User: The target is a bacterial type II toxin-antitoxin system HicB family antitoxin.

Target sequence: MKYKGYEAIIEYDEEDRLFFGRVINIKDIIVFDGLSVDELEQSFQDVIDEYLADCQALNKTPEKPLSKSSSSINAG

Starting antibody Fv, numbered sequentially along each chain: VH: QVQLQESGPGLVAPSQSLSITCTVSGFNLDAYIMNWVRQPPGKGLEWLGMILSFRGARYNSALKSRLSISKDNSKSQVFLKMNSLHTDDTARYYCARDALNFLAYWGQGTTVTVSS VL: DIVLTQSPASLSASVGETVTITCRASGNTTSYDAWYQQKQGKSPQLLVYYASNLLDGVPSRFSGSGSGTQYSLKINSLQPDDFGSYYCQHGSITTATFGGGTKLEIK

Structure prediction before any mutation:
């Protein structure tokens, strides 16, 4: 699942019958959940938009996972 | 403008249940993690739990068996329920919204007294 | 569960002095650190996030530092408005834990 250069992985929680998403390739913790693919996609877009707004409000540079290119991955 | 306001019962008898509502405005509740924190009189802050953007919840492990956190995104409300109250549950109860995993926005809190 | 040991529990200092409050985590430090101020009768307010970043509007006489399991909040040139309680926090997506607090009293 991708939005504005961010990528998330999705897991199904059978006990709660919910989908959980977590943004990958960044150190900041960005998570979301939903019952359906459509809800997950909307939640993902919403949490990314609010993450960017929060970064601006806190004078923090948003993390950019694109720095994880093939050469960066090999360097560790 | 981000605003959070807690509303609770004030006085509750021991062994009963506590229900508190956090009403929010100025942001989309669907996009944020909401937290509950309490503070007994003269004591420190205790994190109770949180609820994710939809309905997933996480709890303080010491209190988990007595806590339930839920939300209604369409009403911009988050709910805290605590069962089997003791006088030690007397505290000011806060809701708080995260920013980058820190509690940047707090309600004013509501005081709950557990007494017969 | 992570236990936070905050010290000192109380502290008296004069206006103009410099004070340091410390917080030690009992284990894994992959979580983020924050510091909160609470004035009498008020809600807590975030001062420092990610160990060392000041929230906008927080006076520059406040500074956070530390890494691993130990973190500090330093207040230079104490002002009368700085008295109150201070709390450290470690946070993650699964838990948030506060230190026991430090009550800062002005002599």
């Amino acid at each position: 699942m991708k939005y504005k250069g961010y990528e998330a992985i999705i897991e199904y929680d059978e006990e709660d019958r919910l989908f959980f998403g977590r943004v990958i390739n960044i150190k900041d913790i960005i998570v979301f959940d939903g019952l359906s693919v459509d809800e997950l996609e909307q939640s993902f877009q919403d949490v990314i938009d609010e993450y960017l707004a929060d970064c601006q409000a806190l004078n923090k540079t948003p993390e950019k996972p694109l720095s994880k290119s093939s050469s960066s991955i090999n360097a560790g | 403008q981000v605003q959070l306001q807690e509303s609770g019962p004030g006085l509750v008898a021991p062994s009963q249940s506590l229900s508190i509502t956090c009403t929010v405005s100025g942001f989309n509740l669907d996009a944020y993690i909401m937290n509950w924190v309490r503070q007994p009189p003269g004591k420190g802050l205790e994190w109770l739990g949180m609820i994710l953007s939809f309905r997933g919840a996480r709890y303080n492990s010491a209190l988990k068996s007595r806590l339930s956190i839920s939300k209604d995104n369409s009403k911009s409300q988050v709910f805290l329920k605590m069962n089997s109250l003791h006088t030690d549950d007397t505290a000011r109860y806060y809701c708080a919204r995260d920013a980058l995993n820190f509690l940047a926005y707090w309600g004013q809190g509501t005081t709950v007294t557990v007494s017969s | 569960d992570i236990v936070l040991t905050q010290s000192p529990a109380s502290l008296s200092a004069s206006v103009g002095e410099t004070v340091t409050i410390t917080c030690r985590a009992s284990g894994n430090t992959t979580s983020y650190d924050a510091w909160y101020q609470q004035k009498q009768g008020k809600s807590p307010q975030l001062l420092v996030y990610y160990a060392s970043n000041l929230l906008d509007g927080v006076p520059s006489r406040f500074s956070g530092s530390g890494s691993g399991t130990q973190y500090s909040l330093k207040i230079n040139s104490l002002q009368p408005d700085d008295f109150g309680s201070y709390y450290c926090q470690h946070g993650s997506i699964t838990t948030a834990t506060f230190g026991g607090g430090t009550k800062l009293e002005i002599k």

Reply: Every structure and binding outcome here is computed rather than measured.

User: The first variant has heavy-chain D30Y and A99G with light-chain Y50F. On the target, the old aspartate grazes Asp46, the alanine touches Asp54, and the tyrosine hydrogen-bonds to Asp28 and meets Lys60. Would you keep it or drop it?

Reply: Either way; predicted binding doesn't shift, so the starting design remains the current lead. The new tyrosine rests against target Asp46, glycine scarcely reaches Asp54, and phenylalanine keeps Lys60 but lacks the hydroxyl for Asp28. Gains and losses may cancel.

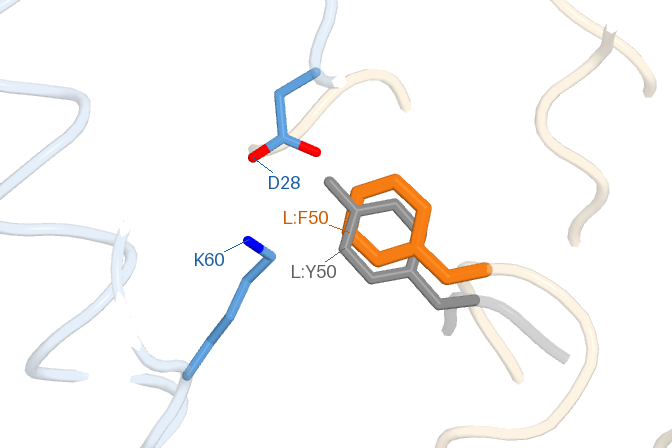
Light-chain Y50F is shown with target Asp28 and Lys60, with the old side chain gray, the new one orange and target residues blue. In every panel, a dashed line is a polar contact in that particular model; the description keeps to bonds found in a majority of the models.

User: Heavy-chain S53D, F54L and L100V replace a serine hydrogen-bonded to target Asp33, a phenylalanine against Leu18 and Asp33 through Leu35, and a leucine against Tyr51, Leu58 and Lys60. Is this variant predicted to bind less well?

Reply: Yes, far less well, and no reliable pose emerges. An aspartate beside target Asp33 could be repelled, though nothing isolates that mutation.

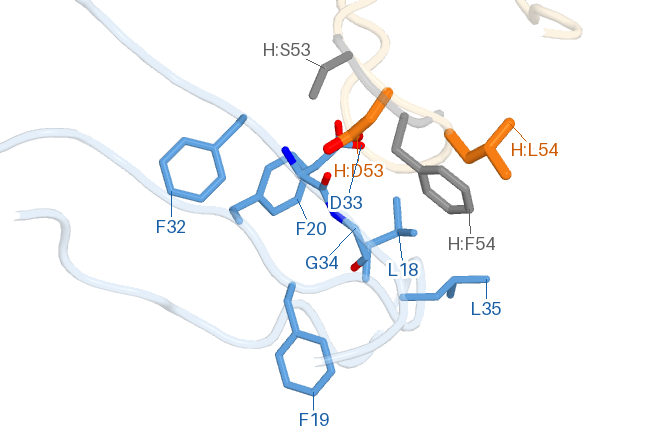
Heavy-chain F54L and S53D are overlaid on the earlier pose near target Leu18, Asp33 and Leu35.

User: Light-chain Y32K, Y49W and Y50R replace tyrosines that hydrogen-bond to the target's Lys27 backbone, Leu58 backbone and Asp28, respectively. Is predicted binding preserved?

Reply: No, it is greatly reduced, and the pose is uncertain. New positive charges may sit poorly near target Lys27 and Lys60.

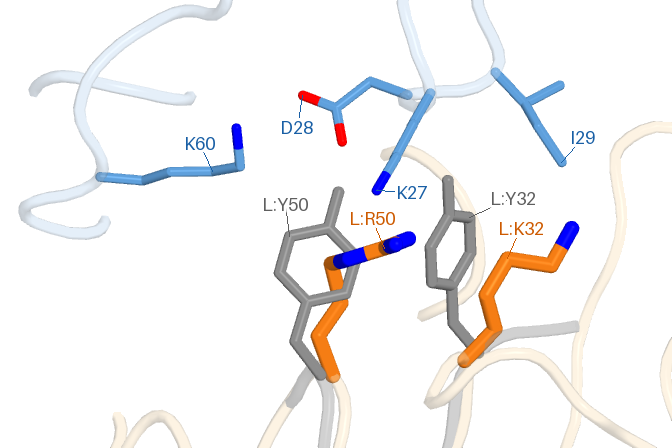
Light-chain Y50R and Y32K are overlaid on the earlier pose near target Lys27, Asp28 and Lys60.

User: In heavy-chain A31V, I33T and R58G, the old alanine touches target Asp46 and Glu50, while the isoleucine and arginine skim Val31 and Phe20. Claim: this variant and the current lead bind about equally in the predictions. True or false?

Reply: False; the variant is predicted to bind far worse. It has no dependable pose, and those modest contacts don't explain the loss.

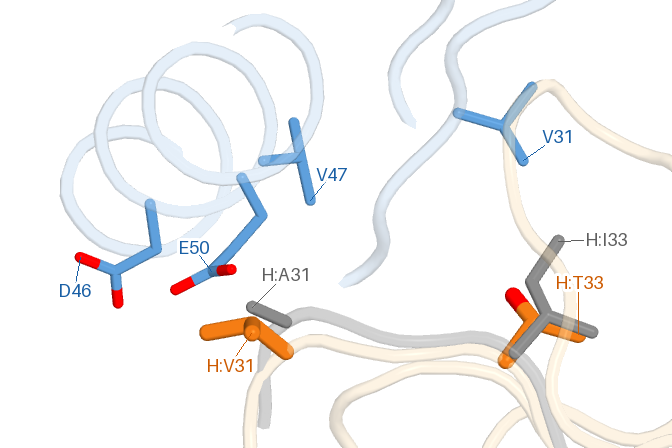
Heavy-chain A31V and I33T appear with target Val31, Asp46 and Glu50.

User: Heavy-chain L52F comes with light-chain L55V and I93T. In order, the old residues touch target Phe20 and Asp33; Leu58; and Ile29 and Val31. Keep or drop?

Reply: Either way; modelled binding is similar, and the current lead stays. Phenylalanine trades target Asp33 for Val31, valine loses Leu58, and threonine adds Phe20, plausibly an even exchange.

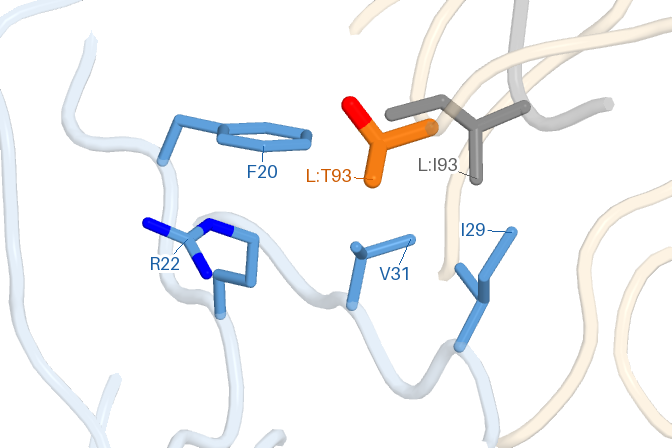
Light-chain I93T appears with target Phe20, Ile29 and Val31.

User: Heavy-chain L100F and light-chain I93Y replace the leucine against target Tyr51, Leu58 and Lys60 and the isoleucine against Ile29 and Val31. Would you expect weaker binding?

Reply: No, predicted binding is better, and this becomes the current lead. Both rings keep those contacts, with phenylalanine adding target Asp54 and Cys55 and tyrosine adding Arg22. Larger aromatic faces probably cover the surface more fully, though neither earns sole credit.

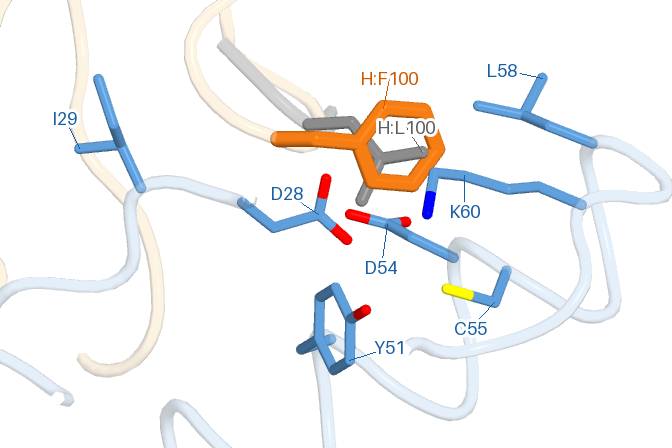
Heavy-chain L100F appears with target Tyr51, Asp54, Cys55, Leu58 and Lys60.

User: Next come heavy-chain I33M and S53Q with light-chain Y32L. The isoleucine touches target Val31, the serine hydrogen-bonds to Asp33, and the tyrosine bonds to Lys27's backbone and touches Ile29. Is modelled binding preserved?

Reply: No, it is reduced. Methionine only grazes target Val31, and leucine keeps just Ile29. Glutamine reaches target Val31's backbone and Phe32 but gives up serine's side-chain bonds to Asp33. The new contacts apparently don't repay the losses.

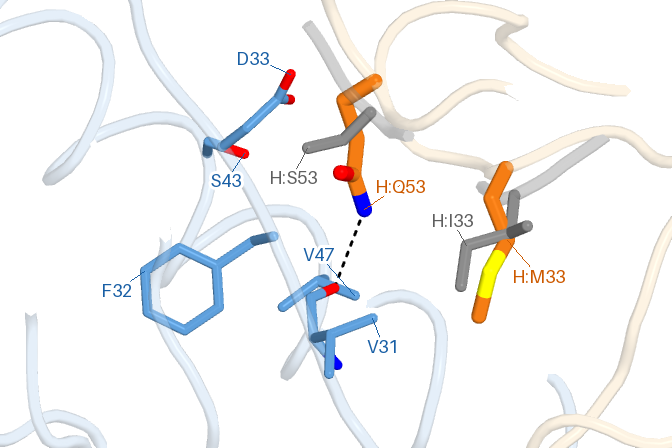
Heavy-chain S53Q and I33M appear with target Val31, Phe32 and Asp33.

User: Heavy-chain Y32N, L52F and F54K replace a tyrosine hydrogen-bonded to target Glu50 and Asp54, a leucine against Phe20 and Asp33, and a phenylalanine spanning Leu18, Asp33 through Leu35, and Glu39. True or false: predicted binding stays about equal?

Reply: False; it improves, giving a new current lead. Asparagine keeps the bond to target Glu50, the new phenylalanine adds Val31, and lysine lies along Asp33, Glu39 and Ser43. Positive charge may suit that acidic patch. Heavy-chain L52F earlier belonged to a neutral variant, so its share is unclear.

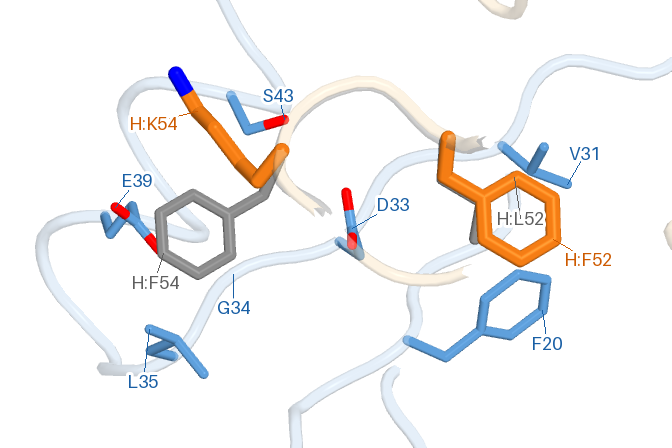
Heavy-chain F54K and L52F appear with target Phe20, Val31, Asp33 and Glu39.

User: Heavy-chain R97I replaces an arginine salt-bridged to target Glu50 and Asp54, and light-chain Y93F a tyrosine against target Arg22, Ile29 and Val31. Would you keep this variant?

Reply: Drop it; predicted binding suffers badly, leaving no trustworthy pose. Isoleucine cannot form salt bridges, which seems a likelier cause than the missing hydroxyl.

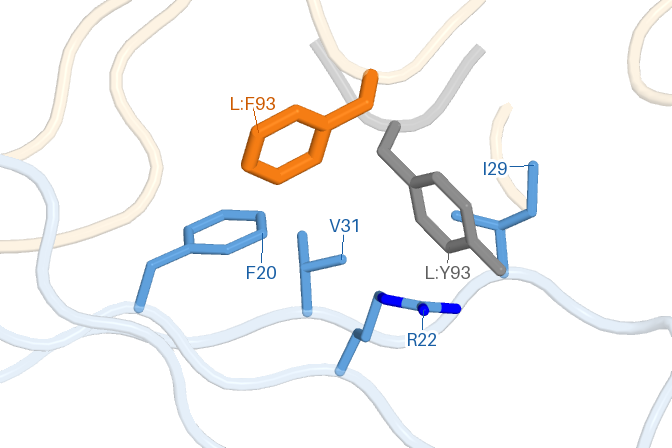
Light-chain Y93F is overlaid on the earlier pose near target Arg22, Ile29 and Val31.

User: Consider heavy-chain S53P, G56K and R58F. The serine hydrogen-bonds to target Asp33 and Ser43, the glycine's backbone bonds to Asp33, and the arginine now forms salt bridges with Asp13 and Asp16. Would modelled binding be weaker?

Reply: No, it is stronger, and this becomes the current lead. Proline nestles against target Phe32 and Val47. Lysine keeps the backbone bond, touches target Leu18 and takes over both salt bridges, while phenylalanine makes no lasting contact. The gain may come from adding nonpolar packing while retaining the charge pairs.

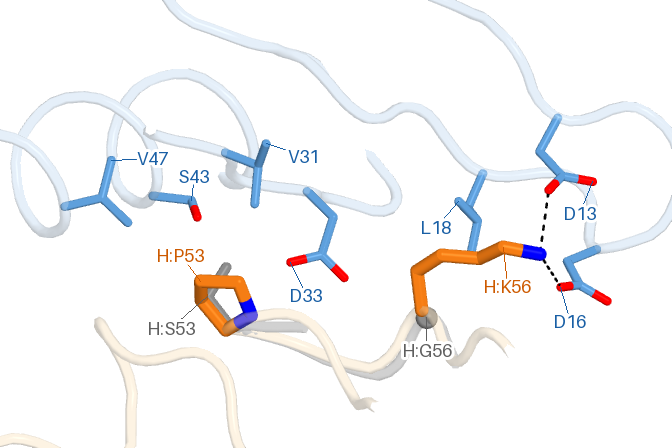
Heavy-chain S53P and G56K appear with target Asp13, Asp16, Asp33 and Val47.

User: Heavy-chain A99V and N101T join light-chain N53T. The alanine skims target Asp54 and Leu58, the first asparagine touches Ile29, and the second has no stable contact. Is computed binding preserved?

Reply: Yes, essentially, and the current lead stands. Valine meets target Asp54, the heavy-chain threonine keeps Ile29, and the other stays unengaged. These positions seem to tolerate small substitutions.

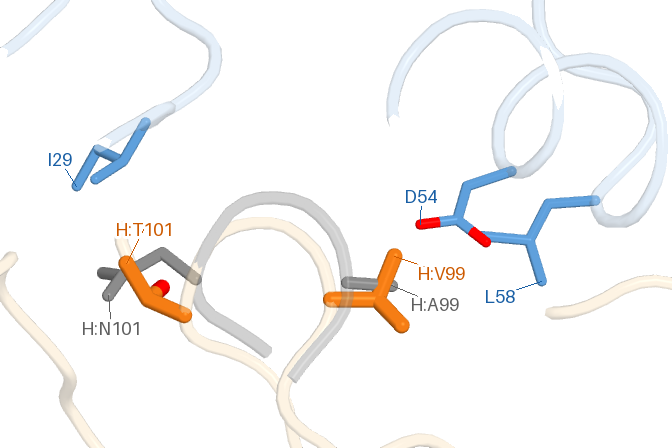
Heavy-chain A99V and N101T appear with target Ile29, Asp54 and Leu58.

User: Heavy-chain P53F and Y105E, with light-chain Y32T, replace the proline against target Phe32 and Val47, a tyrosine grazing Ala57 and Leu58, and the tyrosine holding Lys27 and Ile29. Claim: predicted binding is about equal. True or false?

Reply: False; it is far worse. Phenylalanine contacts target Asp33, Ser43 and Val47 but not Phe32, glutamate finds no partner, and threonine keeps only Ile29. Heavy-chain Asn32 also loses its bond to target Glu50, suggesting that the bulky ring may displace the neighboring loop.

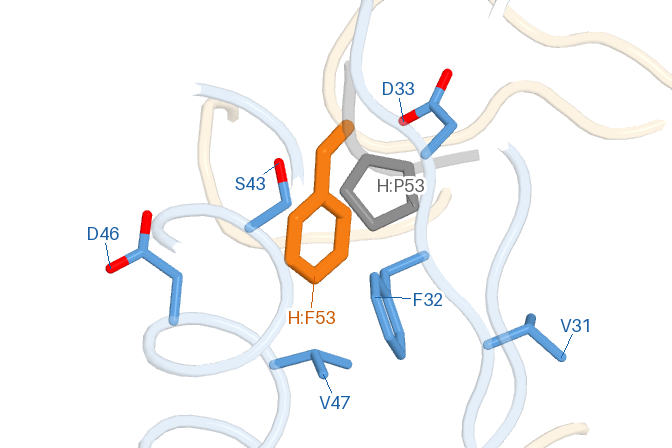
Heavy-chain P53F appears with target Phe32, Asp33, Ser43 and Val47.

User: Heavy-chain N28K and Y105V and light-chain S92V change residues that only brush the target, at Glu50; Ala57 and Leu58; and Ile29. Keep or drop?

Reply: Either way; predicted binding holds level, so the current lead remains. Lysine still just brushes target Glu50, the heavy-chain valine loses contact, and the light-chain valine settles against Ile29. These rim positions probably contribute little.

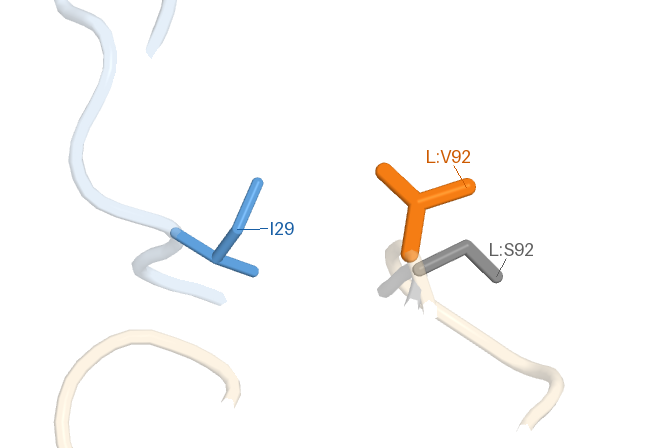
Light-chain S92V appears with target Ile29.

User: Heavy-chain K54Q and A99V replace the lysine along target Asp33, Glu39 and Ser43 and the alanine skimming Asp54 and Leu58. Is the variant expected to bind less well?

Reply: No, about as well, and the current lead stays. Valine touches target Leu58, while glutamine loses Glu39 and Ser43 but keeps the backbone bond to Asp33. The positive charge here therefore looks dispensable.

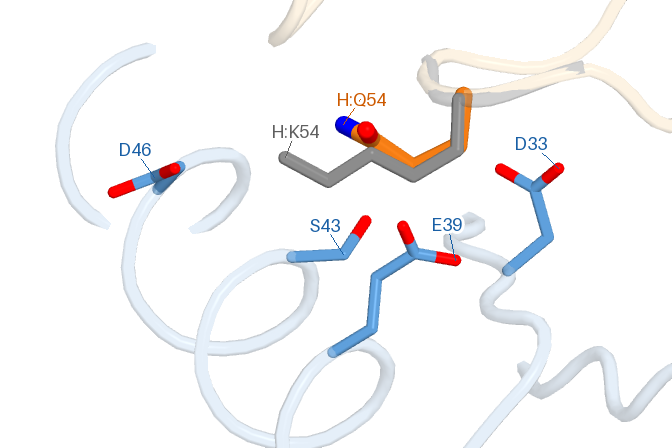
Heavy-chain K54Q appears with target Asp33, Glu39 and Ser43.

User: Take heavy-chain A31F, F52I and F100Q. In order, the old residues touch target Asp46 and Glu50; Phe20, Val31 and Asp33; and Asp28, Tyr51, Asp54, Leu58 and Lys60. Is predicted binding preserved?

Reply: No, it is reduced. The first two positions keep their partners, and isoleucine adds target Phe32, but glutamine retains only Lys60, to which it hydrogen-bonds. Losing the ring's broad packing is the likeliest cause.

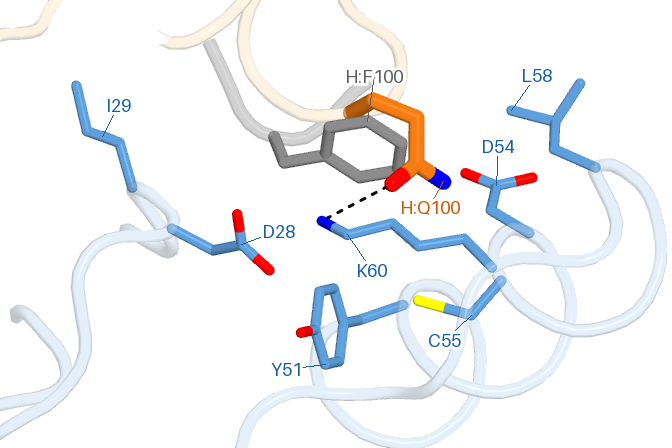
Heavy-chain F100Q appears with target Tyr51, Asp54, Leu58 and Lys60.

User: Heavy-chain A104P and light-chain S31N and S92N alter residues that graze target Leu58, Lys27 and Ile29, respectively. True or false: modelled binding about matches the current lead's?

Reply: True, and the mutations aren't carried forward. Proline rests on target Leu58, while neither asparagine makes a firm contact, probably too little change to matter.

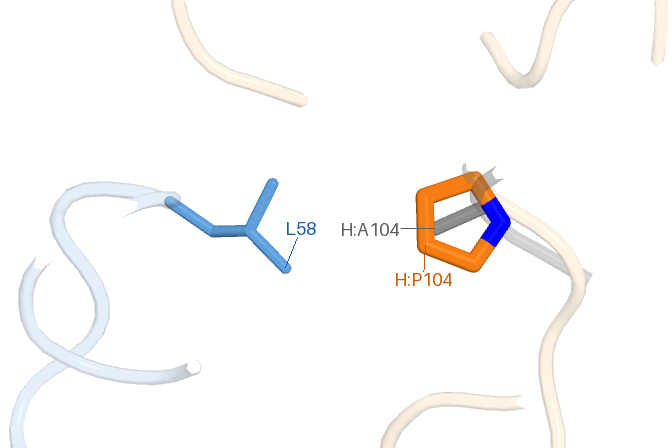
Heavy-chain A104P appears with target Leu58.

User: Heavy-chain N32P and D98E, with light-chain Y32K, replace the asparagine bonded to target Glu50, an aspartate skimming Asp54, and the tyrosine holding Lys27 and Ile29. Keep or drop?

Reply: Drop it; predicted binding falls sharply. Proline loses the bond to target Glu50, glutamate still only skims Asp54, and lysine disengages. Light-chain Tyr50 also loses target Lys27 and its bond to Asp28's backbone. Weakening both patches together may explain the fall.

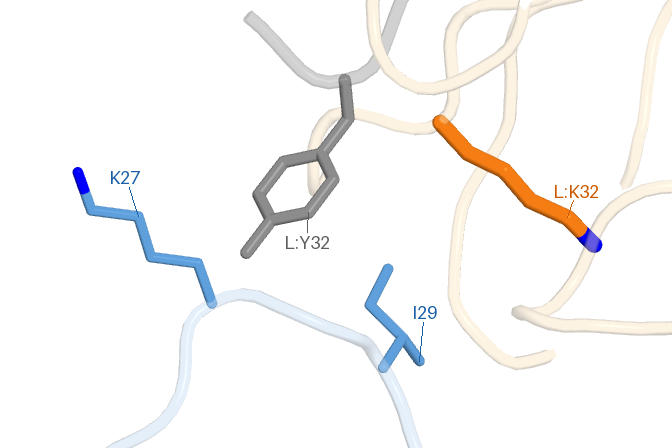
Light-chain Y32K appears with target Lys27 and Ile29.

User: Heavy-chain N101T and light-chain Y32I change two residues touching target Ile29, the tyrosine also bonding to Lys27's backbone. Would predicted binding be weaker?

Reply: No, it is about the same, and the current lead stands. Isoleucine loses contact, but threonine keeps target Ile29, and heavy-chain Phe100 gains a backbone bond to it. That may compensate, and it cautions against blaming earlier losses on this tyrosine alone.

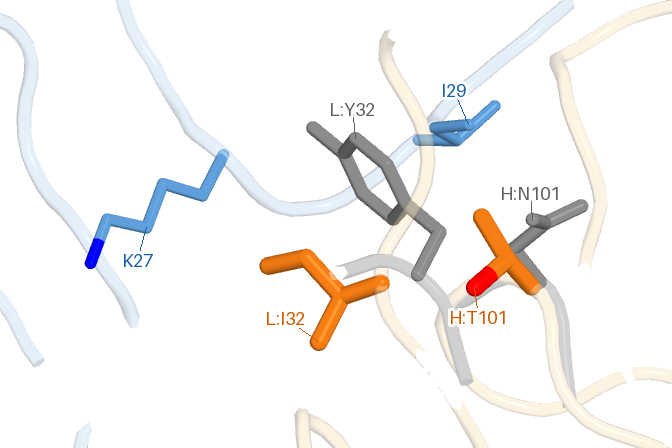
Light-chain Y32I and heavy-chain N101T appear with target Lys27 and Ile29.

User: Which design is best overall?

Reply: The one carrying heavy-chain Y32N, L52F, S53P, F54K, G56K, R58F and L100F with light-chain I93Y. It is predicted to bind far better than the start, with a confidently modelled interface.

Its sequence: VH: QVQLQESGPGLVAPSQSLSITCTVSGFNLDANIMNWVRQPPGKGLEWLGMIFPKRKAFYNSALKSRLSISKDNSKSQVFLKMNSLHTDDTARYYCARDAFNFLAYWGQGTTVTVSS VL: DIVLTQSPASLSASVGETVTITCRASGNTTSYDAWYQQKQGKSPQLLVYYASNLLDGVPSRFSGSGSGTQYSLKINSLQPDDFGSYYCQHGSYTTATFGGGTKLEIK

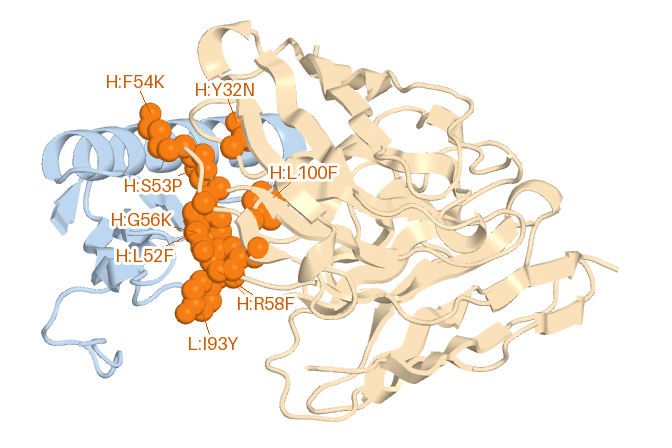
The final complex shows the target in pale blue, the binder in pale orange and side chains that differ from the start as orange spheres.

User: What does this target want from a binder?

Reply: The predictions favor nonpolar packing flanked by salt bridges, though combined mutations leave individual roles inferred. On the heavy chain, they favor an aromatic at 100 against target Tyr51 and Leu58, a hydrophobic residue at 52 against target Phe20 and Val31, and compact proline at 53 against target Phe32 and Val47. Heavy-chain Lys56 pairs with target Asp13 and Asp16, and heavy-chain Arg97 with target Glu50 and Asp54. Heavy-chain 32 supplies a hydrogen bond to target Glu50, and the backbone of heavy-chain 54 through 56 holds target Asp33.

On the light chain, tyrosines at 32, 50 and 93 suit the target surface around Lys27, Asp28 and Val31, although each is replaced in a neutral variant.

The predictions disfavor variants with acidic or large side chains at heavy-chain 53, small or polar ones at heavy-chain 100, loss of heavy-chain Arg97, or lysine at light-chain 32. Extra contacts at the rim bring little predicted benefit.